Reshaping a nanobody against a Clostridium phage tail terminator

The starting design is a nanobody of 122 residues, and the prediction cannot settle on where it sits on its target, a phage tail terminator family protein from Clostridium. Every structure and effect here is computed, by comparing modelled interfaces, and none is measured.

Target sequence: MLMDIINSISTLIAKKSEATIYIQNIGEGFDRPSFFISNINNGTDDLNRAVINNNIFIQIVYFAPWDNYENVDAENQYNTYDILMSIFKKGYFKVGDRAVKIAQLTGGPRGAEIYLTLNLNITEQKQDDVIESPMANEVLLNLKGGLSDGIA

Starting nanobody: QVQLQESGGGLVQAGGSLRLSCAVSGSFSSIYATGWYRQAPGKQREFVASIKSDGRTNYRDSVKGRFTISRDNAKNTVYLQMNSLKPEDTAVYYCNAEELINKEYKIIYVYWGQGTQVTVSS

Here is the predicted structure of the unmutated complex.
Amino acid sequence: MLMDIINSISTLIAKKSEATIYIQNIGEGFDRPSFFISNINNGTDDLNRAVINNNIFIQIVYFAPWDNYENVDAENQYNTYDILMSIFKKGYFKVGDRAVKIAQLTGGPRGAEIYLTLNLNITEQKQDDVIESPMANEVLLNLKGGLSDGIA
Amino acid sequence: QVQLQESGGGLVQAGGSLRLSCAVSGSFSSIYATGWYRQAPGKQREFVASIKSDGRTNYRDSVKGRFTISRDNAKNTVYLQMNSLKPEDTAVYYCNAEELINKEYKIIYVYWGQGTQVTVSS
């Protein structure tokens, strides 16, 4: 589920921007312009073993282009901010056949970047998962809040 | 998902050599790039070298000519040959890998290893 959410966000952005998109981790030599999309602190989503009622926090960081003197292209930065708002302003997006609700959208342009945080609300009864290959992303869900802190 | 395992670190005298290895394993579609970074105590992590899937390499200027990155595609292993080591090369060396998870859009997932210590004594 988490990787499906991140992939859906990445694809929505990629349809409107040609910037490179980095997921979960980023090195120092990253491209500009680019996005960095990561899952940060998850709420109390593991309190109910039979019911999944998740607040998933996704951070989106945009790194605007620099000129040769590291001056920020402010027009590009604010145009990109408008793009991000156009994607998320309606308060939901699709992940497969499901709509994921954006409970809260916070942040904005800051310095040479844009920092957005999406608080996603996912309410789903997990019963049996018979046909899928989500195993590559299950480790990320199990690392929520405690082991690898992509924001710390 | 990708797992990274560094090895080959240790203590070496100035002027000596070490070869670092990073084994890339797990379930992944394609690796766009692999590379090495390092972090000395109290300093920010810095780029050392990278190798793209097409064989192109890049190096930090301070290591160019002394360090060589290479890849063994059959073993999914990237190597950093470090020659003429200096005390300022002392750091924890981290491997990374960039998985290209969507070819239509340039969408990249980055994985990091846990690091291996290199200590160069004078």

Residues are numbered sequentially along each chain, without an antibody numbering scheme. Each round makes substitutions in the parent, the best design up to that point, and all lie in the nanobody's CDR3 loop unless noted.

Round 1. Would you expect Glu98 to Leu to loosen the nanobody's modelled hold on the target? Result: No, the predicted hold tightens greatly, and this variant becomes the parent. The nanobody now takes a definite position, with Leu98 against target Ile26. A charged carboxylate is probably a poor neighbour for that hydrophobic side chain, whereas leucine can be buried beside it at little cost.

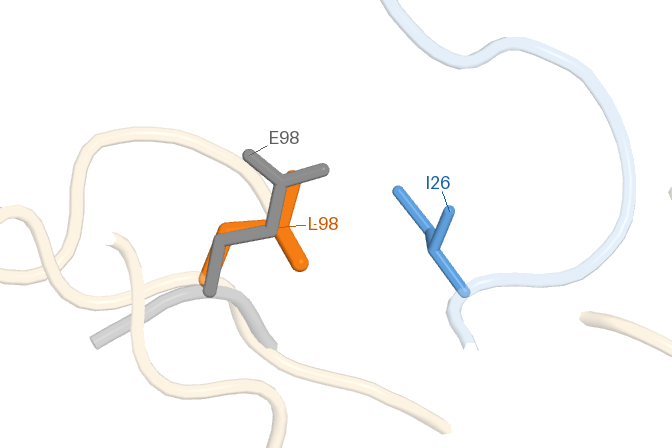
Glu98 to Leu beside target Ile26, with the old side chain gray, the new one orange and target residues blue. Throughout, dashed lines are the polar contacts of just the one model drawn; the discussion ignores those that don't recur across predictions.

Round 2. With Val110 to His, does the nanobody become less sticky in the model? Result: Yes, it is predicted to be far less sticky. Val110 nestles against target Tyr22, Gln24 and Ile26 and makes a backbone hydrogen bond with target Ile23. With histidine, no reliable placement emerges. The larger, more polar ring may not fit this spot.

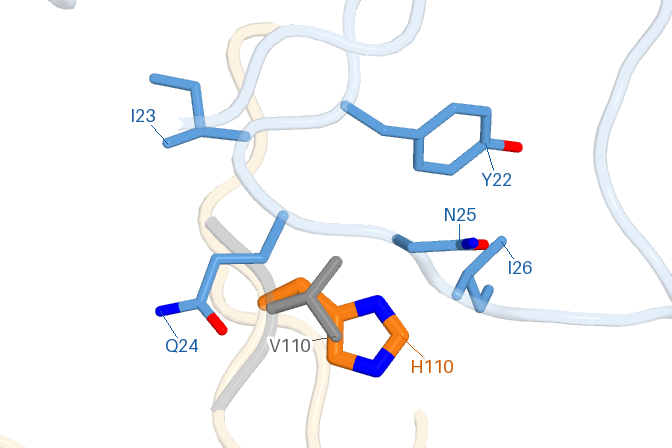
Val110 to His, overlaid on the parent's pose near target Tyr22, Gln24 and Ile26.

Round 3. What do Tyr105 to Ser, Lys106 to Pro and Ile107 to Leu together do to predicted affinity? Result: They lower it sharply. In the parent, Tyr105 rests on Ala14 and Lys15 of a target helix. Lys106 touches target Thr20 and bonds to the backbone of Ile21, while Ile107 lies against target Ser10, Ile21 and Ile23. The variant has no settled position, and no single substitution can be blamed.

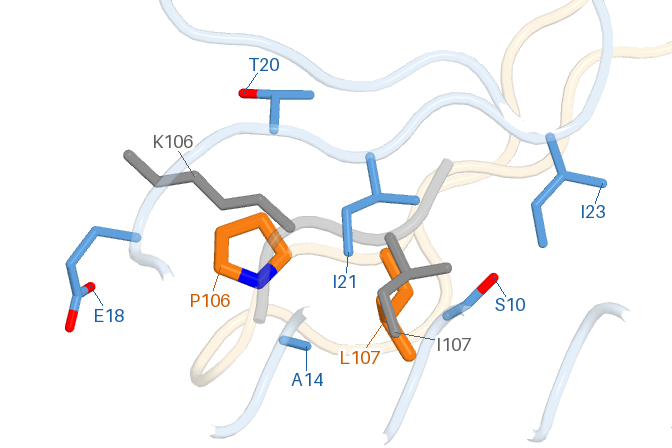
Ile107 to Leu and Lys106 to Pro, overlaid on the parent's pose near target Ser10, Thr20, Ile21 and Ile23.

Round 4. True or false: a variant with Asn96 to Gly, Ile108 to Ser and Tyr109 to Val would outperform the parent in predicted binding. Result: False, it falls far short. Asn96 only grazes target Ile26, but Ile108 covers target Thr20 and Tyr22 and hydrogen-bonds to the backbone of Ile21 and Ile23, much as neighbouring strands pair in a sheet. Tyr109 meets target Met3 and Ile23 and hydrogen-bonds to Asn7. Shrinking them all may remove too much packing surface, and the placement becomes uncertain.

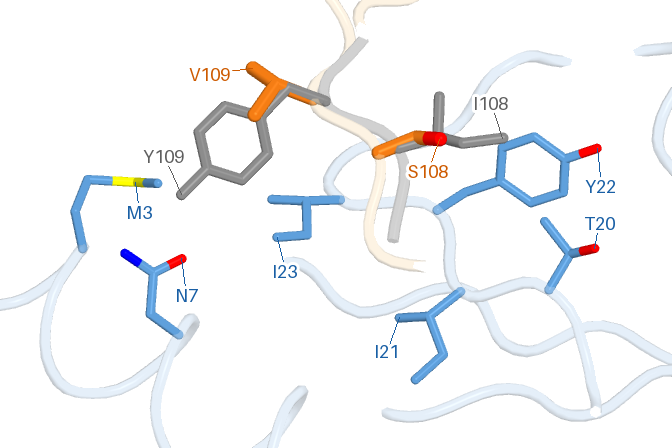
Ile108 to Ser and Tyr109 to Val, overlaid on the parent's pose near target Met3, Thr20, Tyr22 and Ile23.

Round 5. Might Ile108 to Thr alone be expected to weaken binding? Result: Yes, poorer binding is expected. Threonine keeps the backbone bonds to target Ile21 and Ile23 and still touches Tyr22, but no longer reaches Thr20. This suggests that the strand pairing benefits from a larger, less polar side chain lying over it.

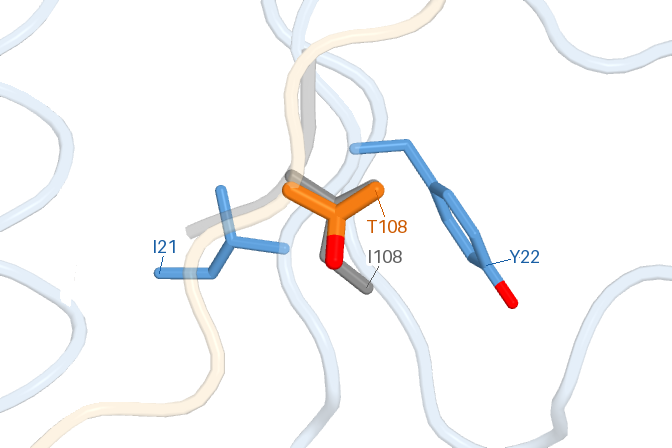
Ile108 to Thr near target Ile21 and Tyr22.

Round 6. What verdict would you give Tyr109 to His? Result: Neutral; predicted binding is about flat, and the parent stays. Histidine still lies against target Met3 and Ile23, though the nanobody shifts and the hydrogen bond to target Asn7 disappears. That bond seems to contribute little.

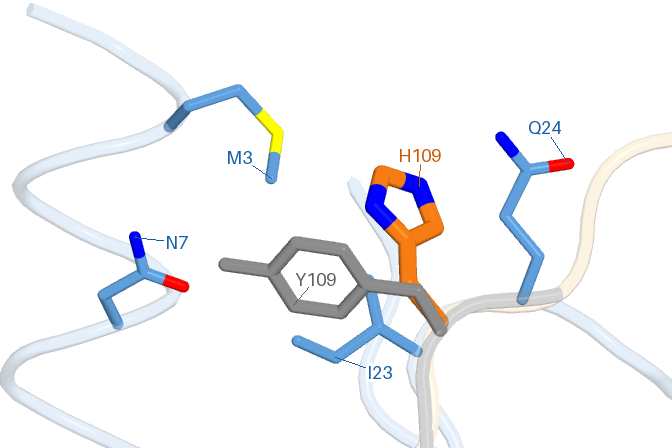
Tyr109 to His among target Met3, Asn7 and Ile23.

Round 7. Would you expect Leu98 to Pro to loosen the modelled hold? Result: Yes, the predicted hold loosens greatly. Where leucine gives a defined complex and a contact with target Ile26, proline leaves the placement in doubt. Its ring restricts the backbone and removes an amide hydrogen, which may distort the base of CDR3.

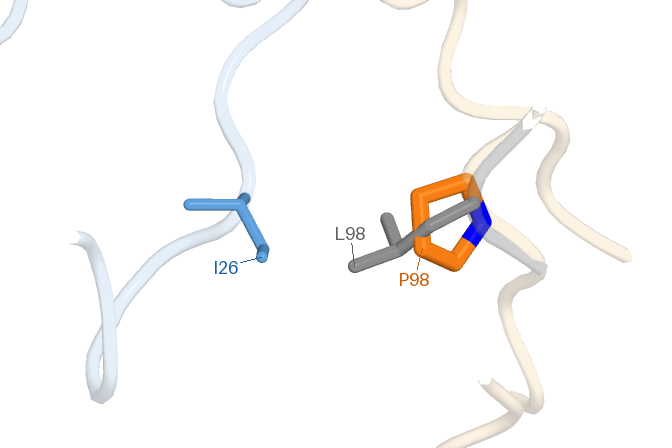
Leu98 to Pro, overlaid on the parent's pose beside target Ile26.

Round 8. With Leu98 to Ser, Ile108 to Glu and Val110 to Asn, does the modelled nanobody become less sticky? Result: Yes, far less, by prediction. The original hydrophobic side chains together cover target Thr20, Tyr22, Gln24 and Ile26. Their polar or charged replacements would be costly to strip of water, which may explain why no dependable complex appears. Their separate shares are unknown.

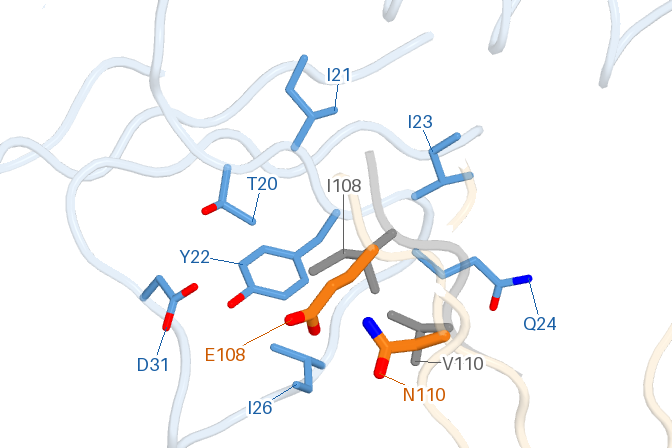
Val110 to Asn and Ile108 to Glu, overlaid on the parent's pose near target Thr20, Tyr22 and Ile26.

Round 9. What do Glu104 to Tyr, Lys106 to Pro and Ile108 to Leu do to predicted affinity? Result: They raise it, and all three pass into the new parent. Position 104 makes no lasting contact before or after. Pro106 and Leu108 keep their predecessors' packing on target Thr20 and Tyr22 and backbone bonds to Ile21 and Ile23, with proline necessarily bonding through its carbonyl. These contacts do not explain the gain or assign the credit, but Pro106, also present in round 3, can evidently be accommodated.

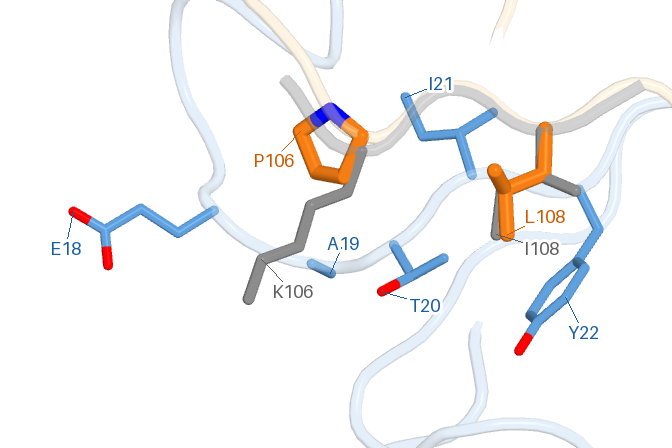
Ile108 to Leu and Lys106 to Pro along target Thr20, Ile21 and Tyr22.

Round 10. True or false: the Leu108 to Tyr variant would outperform the parent in predicted binding. Result: False, the two roughly tie, so leucine stays. Tyrosine covers the same target Thr20 and Tyr22 and preserves the backbone pairing. There appears to be room for a ring here, but no reward for the extra bulk.

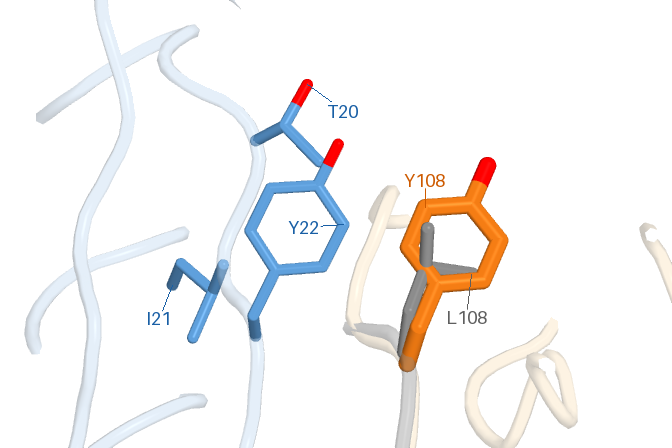
Leu108 to Tyr near target Thr20, Ile21 and Tyr22.

Round 11. Might Pro106 to Lys, Leu108 to Ile and Val110 to Asp be expected to weaken binding? Result: Yes, much poorer binding is expected. The parent's pairing along the target strand gives way to an uncertain placement. Lys106 and Ile108 both belonged to an earlier, well-placed parent, so suspicion falls on Asp110, which brings a charge to where valine meets target Tyr22, Ile23, Gln24 and Ile26. This round does not isolate it, however.

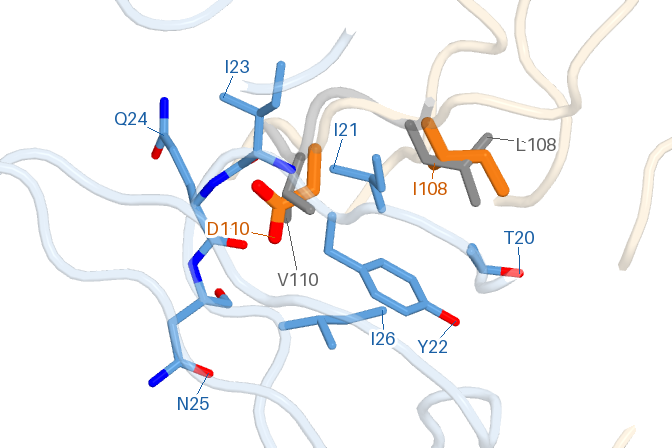
Val110 to Asp and Leu108 to Ile, overlaid on the parent's pose along target Thr20 to Ile26.

Round 12. What verdict would you give Glu99 to Phe? Result: Neutral; predicted binding hardly moves, and Glu99 is kept. Neither side chain engages the target consistently, so the added hydrophobic surface has no evident partner. The nanobody shifts, and its Val110 loses contact with target Tyr22 and the backbone bond to Ile23, apparently without net cost.

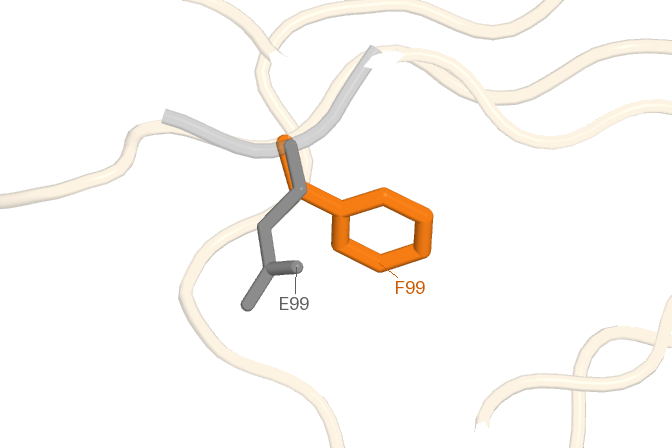
Glu99 to Phe, with no target residue near enough to be drawn.

Round 13. Would you expect Tyr109 to Thr to loosen the modelled hold? Result: No, the predicted hold is about unchanged, and the parent stays. Tyrosine lies on target Met3 and Ile23, whereas threonine merely brushes Ile23. The nanobody shifts, and Val110 again gives up target Tyr22 and its bond to Ile23. Together with round 6, this suggests that position 109 is forgiving.

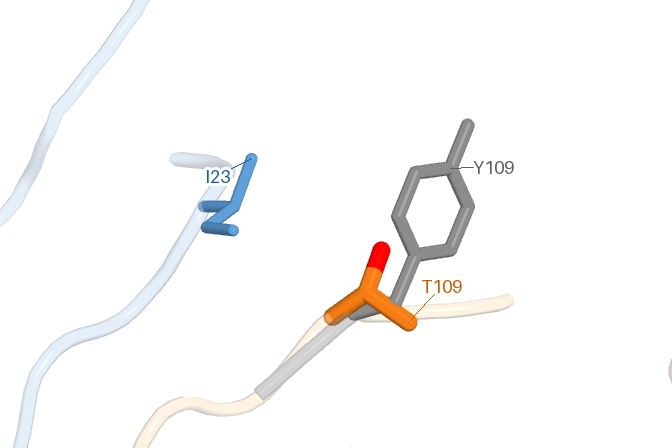
Tyr109 to Thr beside target Ile23.

Round 14. With Ile107 to Lys, Leu108 to His and Val110 to Tyr, does the modelled nanobody become less sticky? Result: Yes, the predicted drop is large, and the model cannot place the variant reliably. Ile107 sits between the target's helix (Ser10, Ala14) and strand (Ile21, Ile23), probably a poor home for a charge. Histidine adds polarity over target Thr20 and Tyr22, and tyrosine may crowd valine's spot by Ile26. Any of these could contribute.

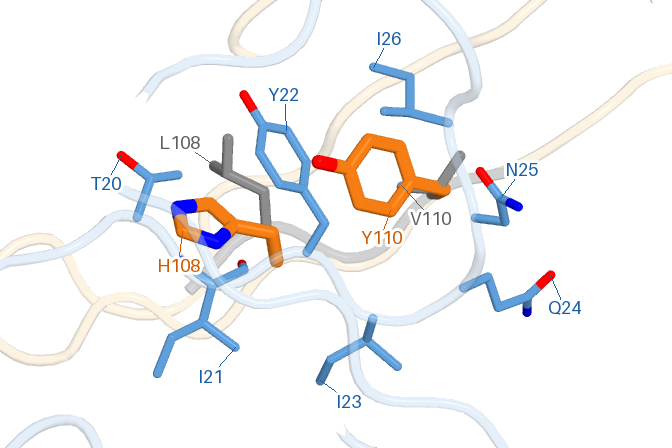
Val110 to Tyr and Leu108 to His, overlaid on the parent's pose along target Thr20 to Ile26.

Round 15. What does Leu98 to Ser alone do to predicted affinity? Result: It leaves it about unchanged, and Leu98 is retained. Serine only skims target Tyr22 and Ile26, so leucine's packing on Ile26 is dispensable in this parent. The gain in round 1 may therefore owe more to removing glutamate than to adding leucine, although the surrounding loop has changed since.

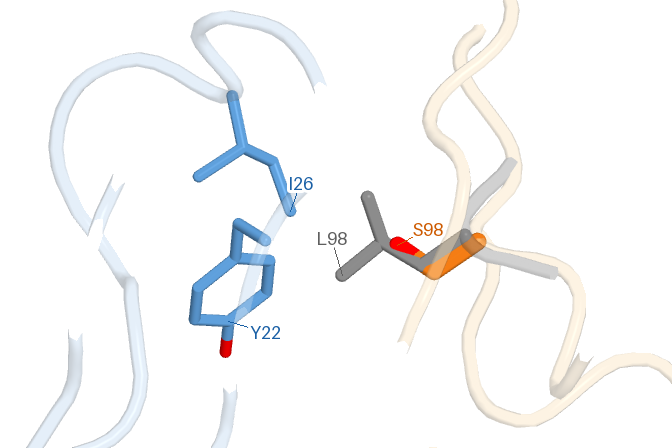
Leu98 to Ser near target Tyr22 and Ile26.

Round 16. True or false: the Val110 to Pro variant would outperform the parent in predicted binding. Result: True, by a wide margin, and it becomes the parent. Proline stays against target Gln24 and Ile26 but gives up valine's contacts with Tyr22 and Ile23, including the backbone bond. A smaller set of contacts does not explain the gain. Perhaps the compact, nonpolar ring fixes the backbone in a shape suited to the point where the target's strand turns into a loop.

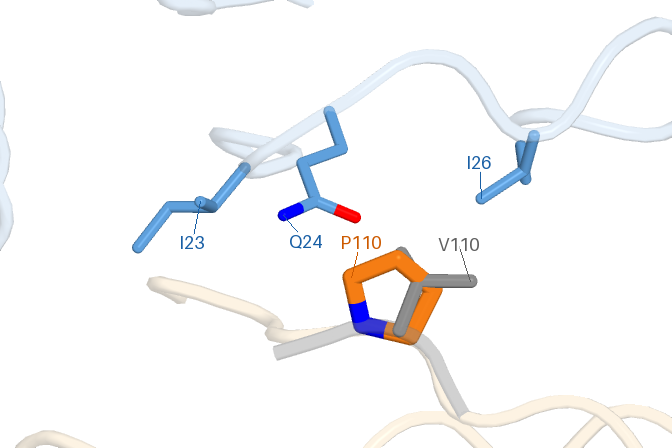
Val110 to Pro near target Ile23, Gln24 and Ile26.

Round 17. Might Tyr32 to Gln in CDR1, with Ile101 to Tyr and Tyr105 to Arg, be expected to weaken binding? Result: Yes, far poorer binding is expected. Gln32 lacks tyrosine's hydrogen bond to target Asp31, and Tyr101 loses isoleucine's contact with target Ile23, while Arg105 still rests on target Ala14 and Lys15. The nanobody shifts: framework Tyr37 moves its hydrogen bond from the backbone of target Glu28 to that of Ile26, and Tyr37 and Arg45 meet Ile26 as Pro110 leaves it. The new contacts seem not to repay the losses, though blame cannot be apportioned.

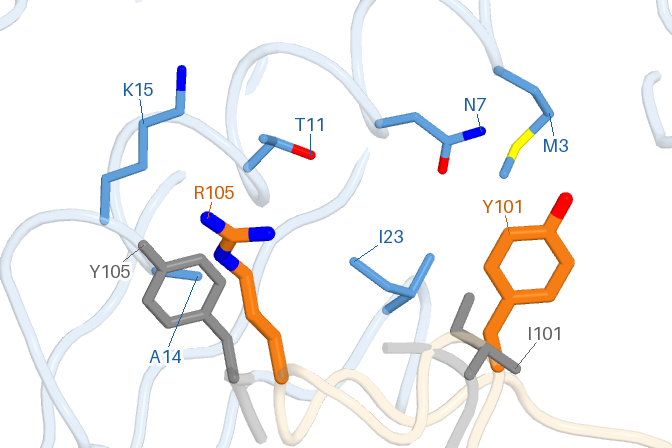
Tyr105 to Arg and Ile101 to Tyr near target Ala14, Lys15 and Ile23.

Round 18. What verdict would you give Ile101 to Phe? Result: Unfavourable; predicted binding goes down, and Ile101 stays. Phenylalanine lies against target Asn7 instead of Ile23, and the nanobody shifts, bringing its Ile107 against target Ala14. Both aromatic residues tried at 101 lose Ile23, suggesting that a smaller aliphatic side chain fits better.

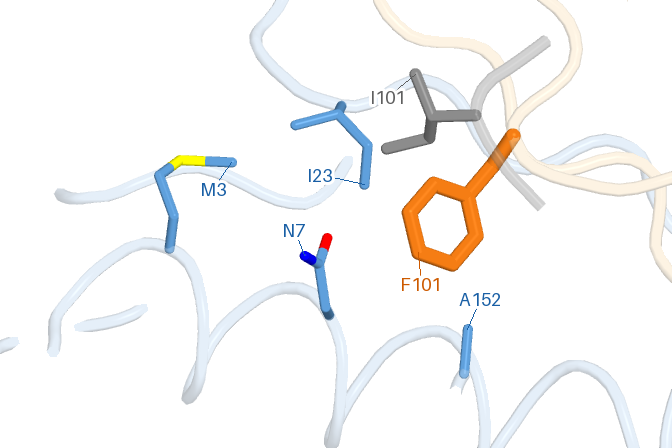
Ile101 to Phe near target Met3, Asn7 and Ile23.

The best design overall comes from round 16 and carries Leu98, Tyr104, Pro106, Leu108 and Pro110. It is predicted to bind far better than the starting nanobody, with a confidently modelled interface.

Final nanobody: QVQLQESGGGLVQAGGSLRLSCAVSGSFSSIYATGWYRQAPGKQREFVASIKSDGRTNYRDSVKGRFTISRDNAKNTVYLQMNSLKPEDTAVYYCNALELINKYYPILYPYWGQGTQVTVSS

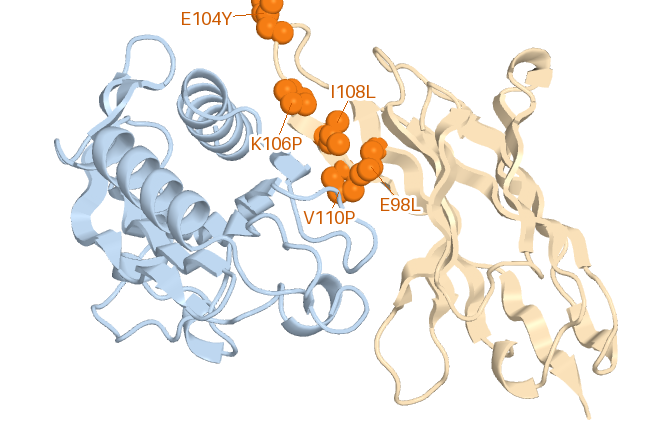
The final complex, with the target pale blue, the nanobody pale orange and side chains that differ from the start as orange spheres.

What, then, does this target want? The predictions favour a CDR3 that runs along its Thr20 to Ile23 strand, with binder positions 106 and 108 supplying backbone hydrogen bonds. Position 108 prefers a sizeable hydrophobic side chain over target Thr20 and Tyr22, such as leucine, isoleucine or tyrosine. At 110, by target Gln24 and Ile26, proline does best. Isoleucine suits 101, against target Ile23, and leucine or serine serves at 98. Positions 99 and 109 tolerate the changes tried. Ile107 and Tyr105 reach the target's helix, though neither is tested alone.

Outside CDR3, the model has the binder's Lys52 and Arg60 in salt bridges with target Asp31 and Glu28, respectively. Binder Tyr32 also bonds to Asp31, Tyr37 and Phe47 engage Glu28, and Trp112 rests on Ile26. The individual worth of these contacts is untested.

The predictions argue against glutamate or proline at 98, aromatic rings at 101, threonine at 108 and histidine at 110. On the weaker evidence of combined substitutions, they also disfavour charged or small polar side chains at 107, 108 and 110, where the binder covers the target's largely hydrophobic strand.